The surface this binder covers is a largely hydrophobic stretch of strands and adjoining loops on an outer membrane beta-barrel domain protein from Cloacibacterium normanense. All structures and binding effects here are computed, and none comes from an experiment.

Target sequence: MKKLFLVGALALFGAMNAQKSSEATSKGKWVIETNAGSPLHYLGGSTAFSLTSVDGETIWNVGAEGGYFVADNLAVKAGLGLGDFGEDNLTTYRVGVQYYVNSKFPLAADFTGASTGDESINYFGVEGGYAWFVAPNVALTPKLRYNITLDDQKAPSSFQGLIGFSLFF

Starting binder, a helical miniprotein of 82 residues: GKSFFEKTREQQEKENAQFKKVLEKIASDDDPEKVLEKFIERMKKSKDSSFDVFTFFFEYAMMKGNPKLAKAVIEIFAKFLQ

A model of the two together, with the target as the first chain:
């Protein structure tokens, strides 16, 4: 049993109450999400956080995204992140739509990328996952995405696994 | 000199090869959960990225058509958050 998640979620959502758990993806709701990402795809899934420290060098990215449900199970999402990649700083970004099939299986299509101010890598992404609600308004969401490069001279298309952390309210 | 995105791509490819090689060495075991436990133990000892190993293992399991391992990764990750 996930008592720690349940206790944390109940404390966080005490004023939101349990009767709203079946409405987490209803029209008018908001979601805040971040993703744990593979270091193999630092620039794909631009709102993902990652931390790799190898041979005394640390490369990281942190980001988050917010969404608004414009219809039941349908959200418009945008995200931003900051990263440090081999002594260069970058801004990461995502904008797209996400639909929750049966209120449990998010499917997304988005535009993502990273920019140093002078150069950028950009992708069109398609993503699917399973929202495991560990509390009424808190989900742990394993995801698979495919990053379709918009310039294959800069970066290849790539398959990517992510684990999302979603807070609905 | 190389652009930032060329350097990032090269580092990504190097790390992909490293993780794949390590996973293939460990995956010679018959037990997908044992494969995952070996990676977690290695991460604890080396202080390398522990969060990235979960998503890398999940990605690897799905690429190899091993949903049993993928499910185990997610369950262990949920326990790790406790």
């Amino acid at each position: 049993m996930k008592k720690l998640f349940l206790v944390g979620a109940l404390a966080l959502f005490g004023a939101m109450n349990a009767q709203k758990s079946s409405e987490a993806t209803s029209k008018g709701k908001w979601v805040i999400e971040t993703n744990a990402g593979s270091p193999l795809h630092y620039l794909g899934g631009s709102t993902a956080f990652s931390l790799t420290s190898v041979d005394g060098e640390t490369i990281w990215n942190v980001g988050a995204e917010g969404g608004y449900f414009v219809a039941d199970n349908l959200a418009v999402k945008a995200g931003l992140g900051l990263g440090d990649f081999g002594e260069d700083n970058l801004t990461t970004y995502r904008v797209g739509v996400q639909y929750y099939v049966n209120s449990k299986f998010p499917l997304a299509a988005d535009f993502t990328g990273a920019s140093t101010g002078d150069e950028s890598i950009n992708y069109f992404g398609v993503e699917g996952g399973y929202a495991w609600f560990v509390a009424p308004n808190v989900a742990l969401t394993p995801k698979l995405r495919y990053n379709i490069t918009l310039d294959d001279q800069k970066a290849p298309s790539s398959f990517q696994g992510l684990i999302g952390f979603s807070l609905f309210f | 000199g190389k652009s930032f995105f060329e350097k990032t791509r090269e580092q990504q490819e190097k790390e992909n090869a490293q993780f794949k090689k390590v996973l293939e060495k460990i995956a010679s075991d018959d037990d997908p959960e044992k494969v995952l436990e070996k990676f977690i133990e290695r991460m604890k000892k080396s202080k390398d990225s522990s969060f990235d190993v979960f998503t890398f293992f999940f990605e690897y399991a799905m690429m190899k058509g091993n949903p049993k391992l993928a499910k185990a990764v997610i369950e262990i990750f949920a326990k790790f958050l406790q």

Each candidate adds mutations to the parent, the best design so far. Mutations always refer to the binder.

What do Ser3Tyr, Phe5His, Lys7Tyr and Phe56Val do to the starting design? Predicted affinity is about the same, so the parent stays. His5 trades nonpolar contact with the target's Leu43 and Ile121 for a hydrogen bond to Glu119. Tyr7 gives up a salt bridge to target Asp88 and lies against Phe85, while Val56 only grazes target Leu40 and position 3 remains marginal. Gains and losses may cancel.

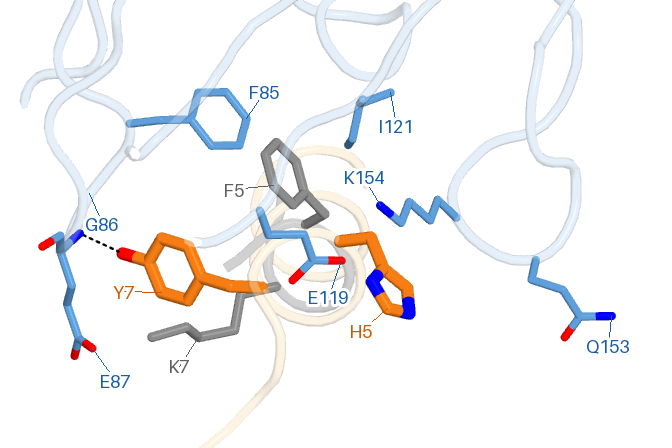
Phe5His and Lys7Tyr near target Phe85, Glu119 and Lys154, with old side chains gray, new ones orange and target residues blue. In every panel, a dashed line is a polar contact in that particular model; the description keeps to bonds found in a majority of the models.

How does Ser3Val with Met62Trp fare? It ranks worse and is dropped. In the parent, Ser3 hardly reaches the target, while Met62 in helix 3 rests on target Leu144. A rigid indole may fit poorly there, but the candidate's placement is too uncertain to tell.

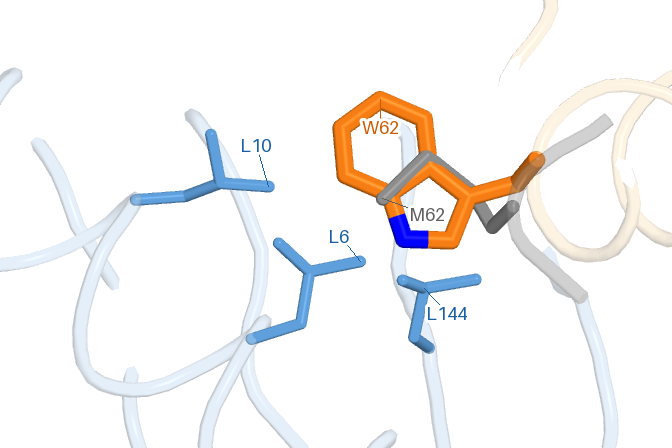
Met62Trp with target Leu6, Leu10 and Leu144.

What about Thr55Tyr, Met62Leu and Gln82Phe? The result is a predicted loss, and the parent stands. No reliable complex emerges. Thr55 normally sits close to the target's Ala36 and Gly37 and hydrogen-bonds to the Ser38 backbone, so tyrosine may be too large, though either other mutation could contribute.

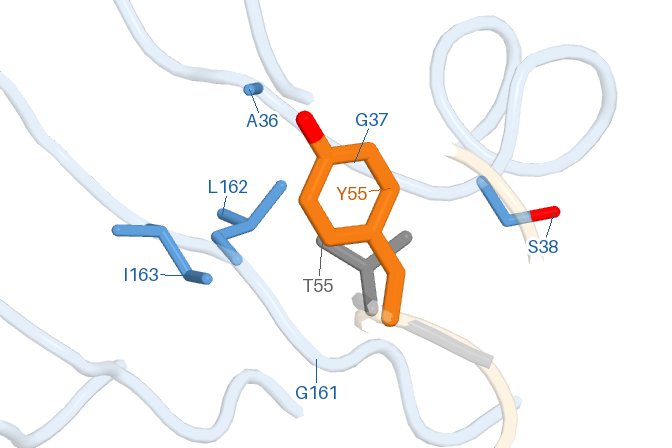
Thr55Tyr with target Ala36, Gly37, Ser38 and Ile163.

What follows from Phe51Arg, Phe56His and Met62Ala, all in helix 3? By the model, this candidate is less likely to bind, and it is discarded. Its position is unresolved, but the replaced residues covered target Phe49, Leu40 and Leu144, respectively. Charged, polar or shorter side chains plausibly cover those greasy surfaces less well.

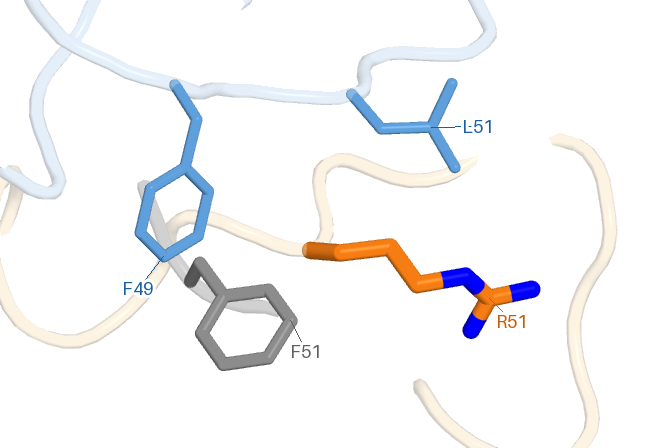
Phe51Arg with target Phe49 and Leu51.

Where do Phe19Tyr and Phe77Thr leave the design? Predicted affinity falls, so neither is kept. Phe19 has no consistent target contact in the parent, whereas Phe77 in helix 4 spans target Leu140, Ile163 and Phe165. Losing that ring is the likelier cause, although no dependable structure confirms it.

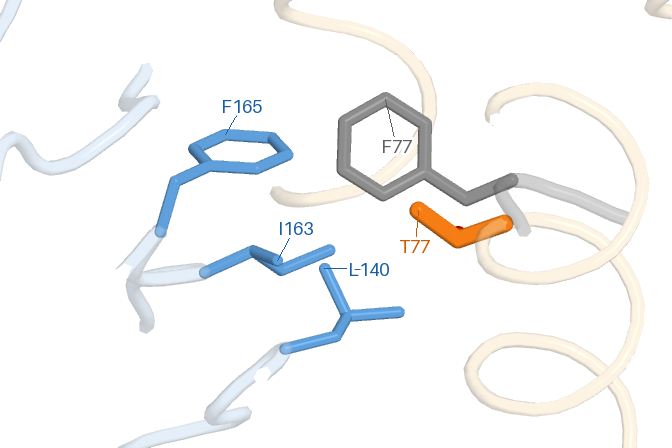
Phe77Thr with target Leu140, Ile163 and Phe165.

How do Lys7Arg, Gln11Ile, Glu15Gln and Phe58Tyr compare? They give a predicted gain and make the new parent. Arg7 preserves the salt bridge to target Asp88, Ile11 offers target Ile59 a nonpolar partner, and Gln15 moves from Leu40 to that same isoleucine. Tyr58 still lies on target Pro142 and Gly161 and adds a hydrogen bond to the Lys143 backbone. Satisfying a backbone group within a hydrophobic patch could help, but the four effects cannot be separated.

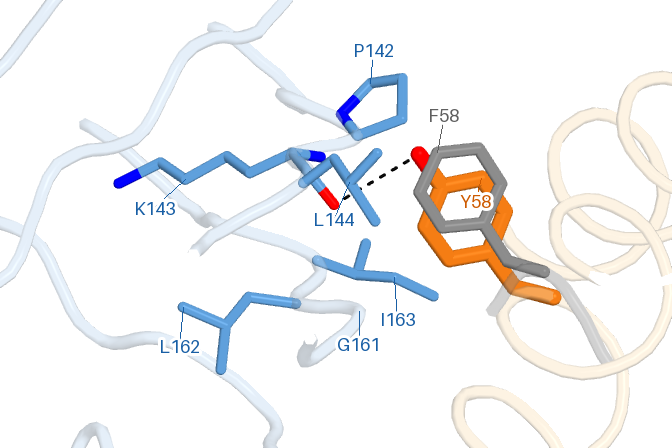
Phe58Tyr with target Pro142, Lys143, Gly161 and Ile163.

What happens with Thr8Val, Phe77Glu and Leu81Ile? The candidate is inferior by the score and is set aside. Val8 meets target Phe85 just as threonine did. Glu77, however, retains only Ile163 of its target patch, and Ile81 loses hold of target Phe165. A carboxylate beside hydrocarbon and thinner coverage by helix 4 probably explain the result.

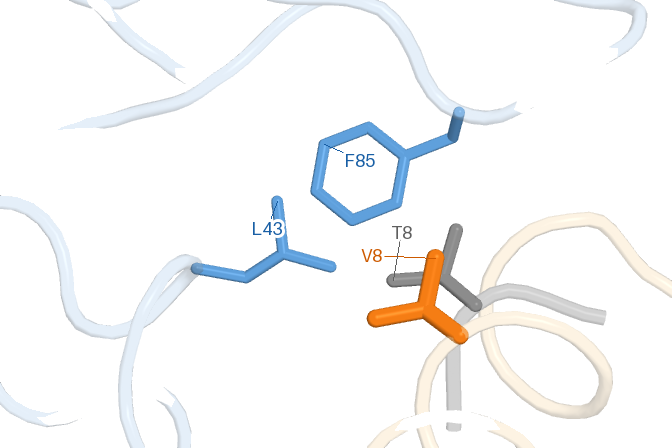
Thr8Val with target Leu43 and Phe85.

What is the effect of Phe19Tyr, Glu59Asp, Ile74Thr and Leu81Lys? The predicted loss is large, and the parent is retained. The model cannot settle on an arrangement. Shorter Asp59 may miss the hydrogen bond that glutamate makes to the target's Gly161 backbone. Thr74 and Lys81 also bring polarity where the parent touches target Trp132, Pro142, Ile163 and Phe165.

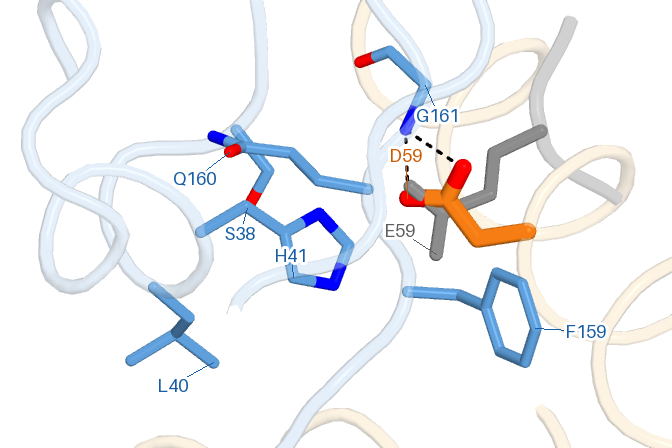
Glu59Asp with target His41, Gln160 and Gly161.

Do Phe5Leu and Thr8Val, both in helix 1, change the ranking? It stays roughly level, and neither is adopted. Leu5 keeps contact with target Ile121 and Lys154 but loses Glu119, while Val8 reaches target Tyr42 as well as Phe85. Position 5 apparently does not require a ring.

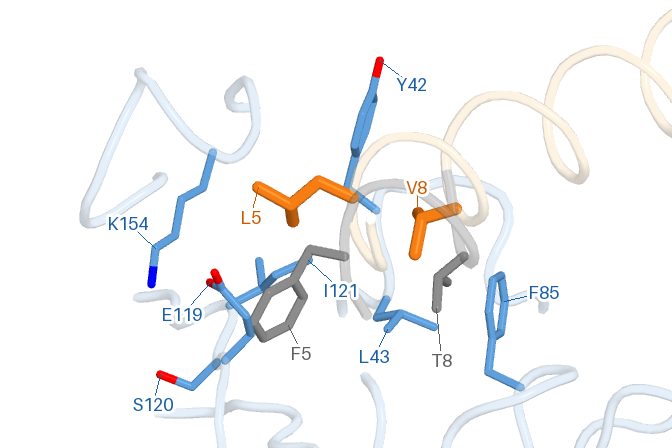
Phe5Leu and Thr8Val with target Tyr42, Phe85, Ile121 and Lys154.

How about Thr55Ser with Ile74Met? Predicted affinity hardly moves, leaving the parent in place. Ser55 keeps target Gly37 but loses Ala36 and Ile163. Met74 exchanges target Trp132 for Leu140 while staying on Pro142 and Ile163. These replacements, one small and one hydrophobic, seem tolerated together.

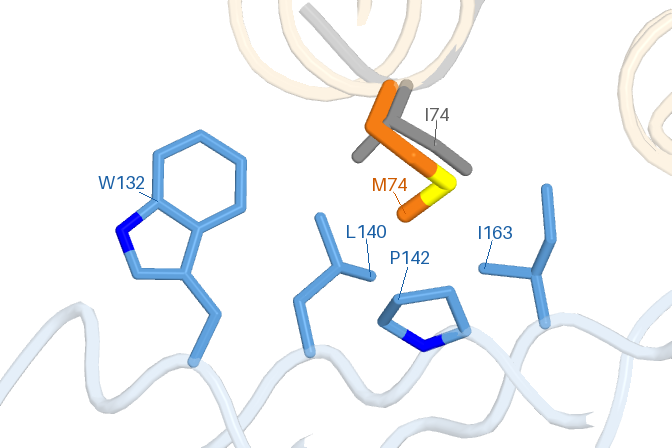
Ile74Met with target Trp132, Leu140, Pro142 and Ile163.

What comes of Thr8Val, Gln12Glu and Ile74Leu? Predicted affinity rises, and all three are carried forward. Gln12 only skimmed the target in the parent, but Glu12 nestles against Leu40 and Tyr42 and hydrogen-bonds to the backbone of His41 and Tyr42. Carboxylates accept bonds well from a loop's amide groups. Val8 adds target Tyr42, and Leu74 keeps Pro142 and Ile163 while losing Trp132. Since Val8 also appeared in candidates that did not improve, Glu12 is a plausible but unproven driver.

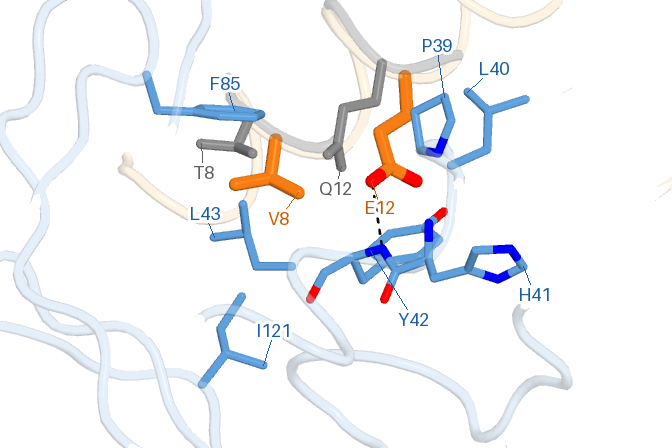
Gln12Glu and Thr8Val with target Leu40, His41, Tyr42 and Phe85.

How do Phe4Val, Ser49Asn and Ala78Leu perform? This candidate ranks better and becomes the parent. Leu78 reaches target Trp132 and Val134, where alanine made no lasting contact. Val4 touches less than phenylalanine did, but the binder shifts and its Phe5 gains target Leu43, Leu90 and Ala114. Asn49 loses a backbone hydrogen bond to target Ser53. The benefit may come from extending helix 4's coverage, reseating helix 1, or both.

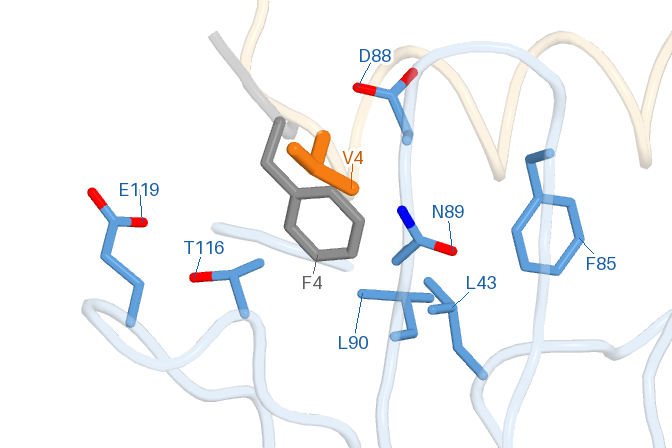
Phe4Val with target Leu43, Asp88, Leu90 and Thr116.

What do Tyr58Asn and Glu75Ser bring? The candidate is far less likely to bind, by the model, and is not kept. Its placement is unreliable. In the parent, Glu75 merely brushes target Trp132, whereas Tyr58 contacts target Phe13, Pro142 and Gly161 through Ile163 and bonds to the Lys143 backbone. Asparagine can hydrogen-bond but cannot fill that space, making it the stronger suspect.

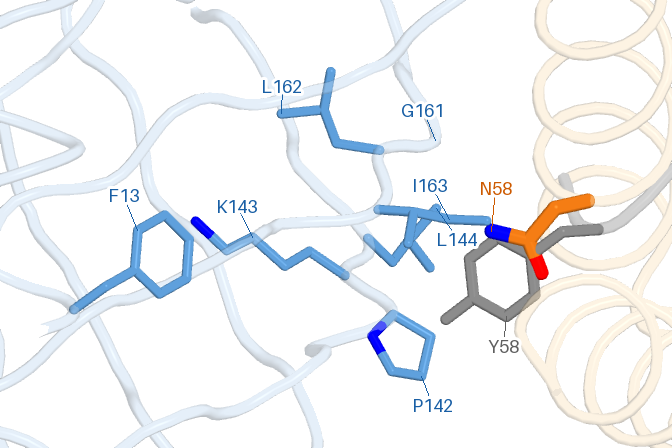
Tyr58Asn with target Phe13, Pro142, Lys143 and Ile163.

Where does Phe51Met with Ile76Arg rank? It is superior by the score and replaces the parent. Met51 keeps nonpolar contact with target Phe49 but loses Ala36, and position 76 makes no regular target contact before or after. The contacts do not explain this gain.

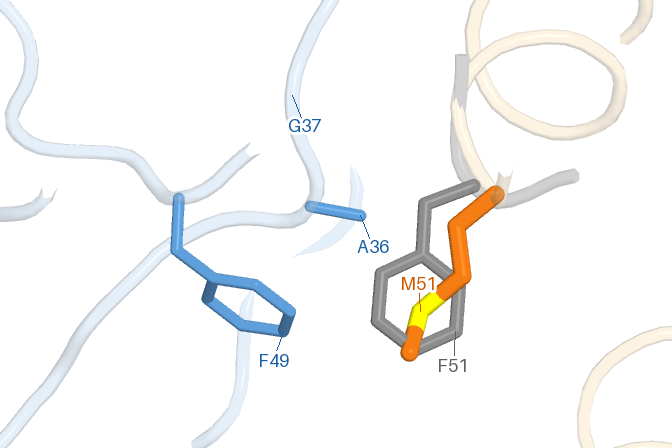
Phe51Met with target Ala36, Gly37 and Phe49.

What results from Glu12Met, Asp52Gln, Thr55Leu and Glu75Met? Predicted affinity falls sharply, so the parent remains. Met12 and Leu55 touch more of the target but lose hydrogen bonds to the backbone of Tyr42 and Gly37, respectively. Gln52 only grazes target Ser38 and Pro39, where aspartate sat snugly, while Met75 settles against target Trp132. Extra hydrophobic contact apparently cannot replace the polar fit along this loop.

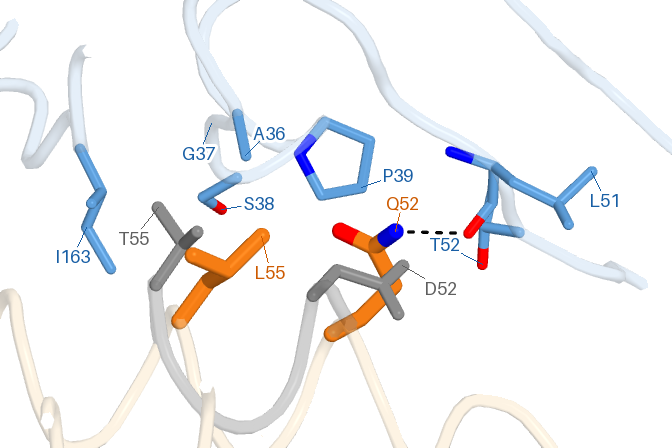
Thr55Leu and Asp52Gln with target Gly37, Ser38, Pro39 and Ile163.

The best design overall is the parent that emerged with Phe51Met and Ile76Arg. It ranks far better than the start, and its interface is predicted with confidence.

Final sequence: GKSVFERVREIEEKQNAQFKKVLEKIASDDDPEKVLEKFIERMKKSKDNSMDVFTFFYEYAMMKGNPKLAKAVLERFLKFLQ

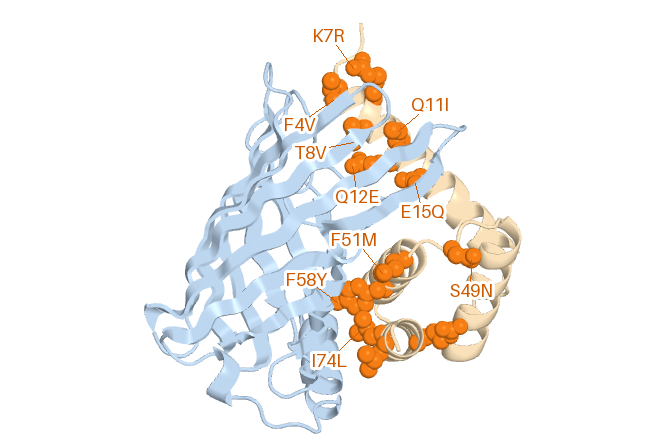
The final complex, with the target pale blue, the binder pale orange and side chains that differ from the start as orange spheres.

The predictions favor hydrophobic coverage of this target's strands, with the caution that every mutation was tested alongside others. In the binder, that means Leu74 on target Pro142 and Ile163, Phe77 and Leu81 on Phe165, Leu78 on Trp132, Met51 on Phe49, and Met62 on Leu144. Position 58 suits an aromatic ring, with tyrosine also bonding to the target backbone. In helix 1, Val4, Phe5, Val8 and Ile11 cover the region around target Leu43, Phe85 and Leu90, while Arg7 pairs with Asp88.

Around the target loop from Gly37 to Tyr42, the model favors well-fitted polar groups: the binder's Glu12, Asp52, a small residue such as Thr55, and Glu59, which bonds to target His41 and the nearby Gly161 backbone. The predictions argue against bulk at binder position 55, polar or charged residues at 74, 77 and 81, removing the ring at 58, and trading the loop's hydrogen bonds for more hydrophobic contact.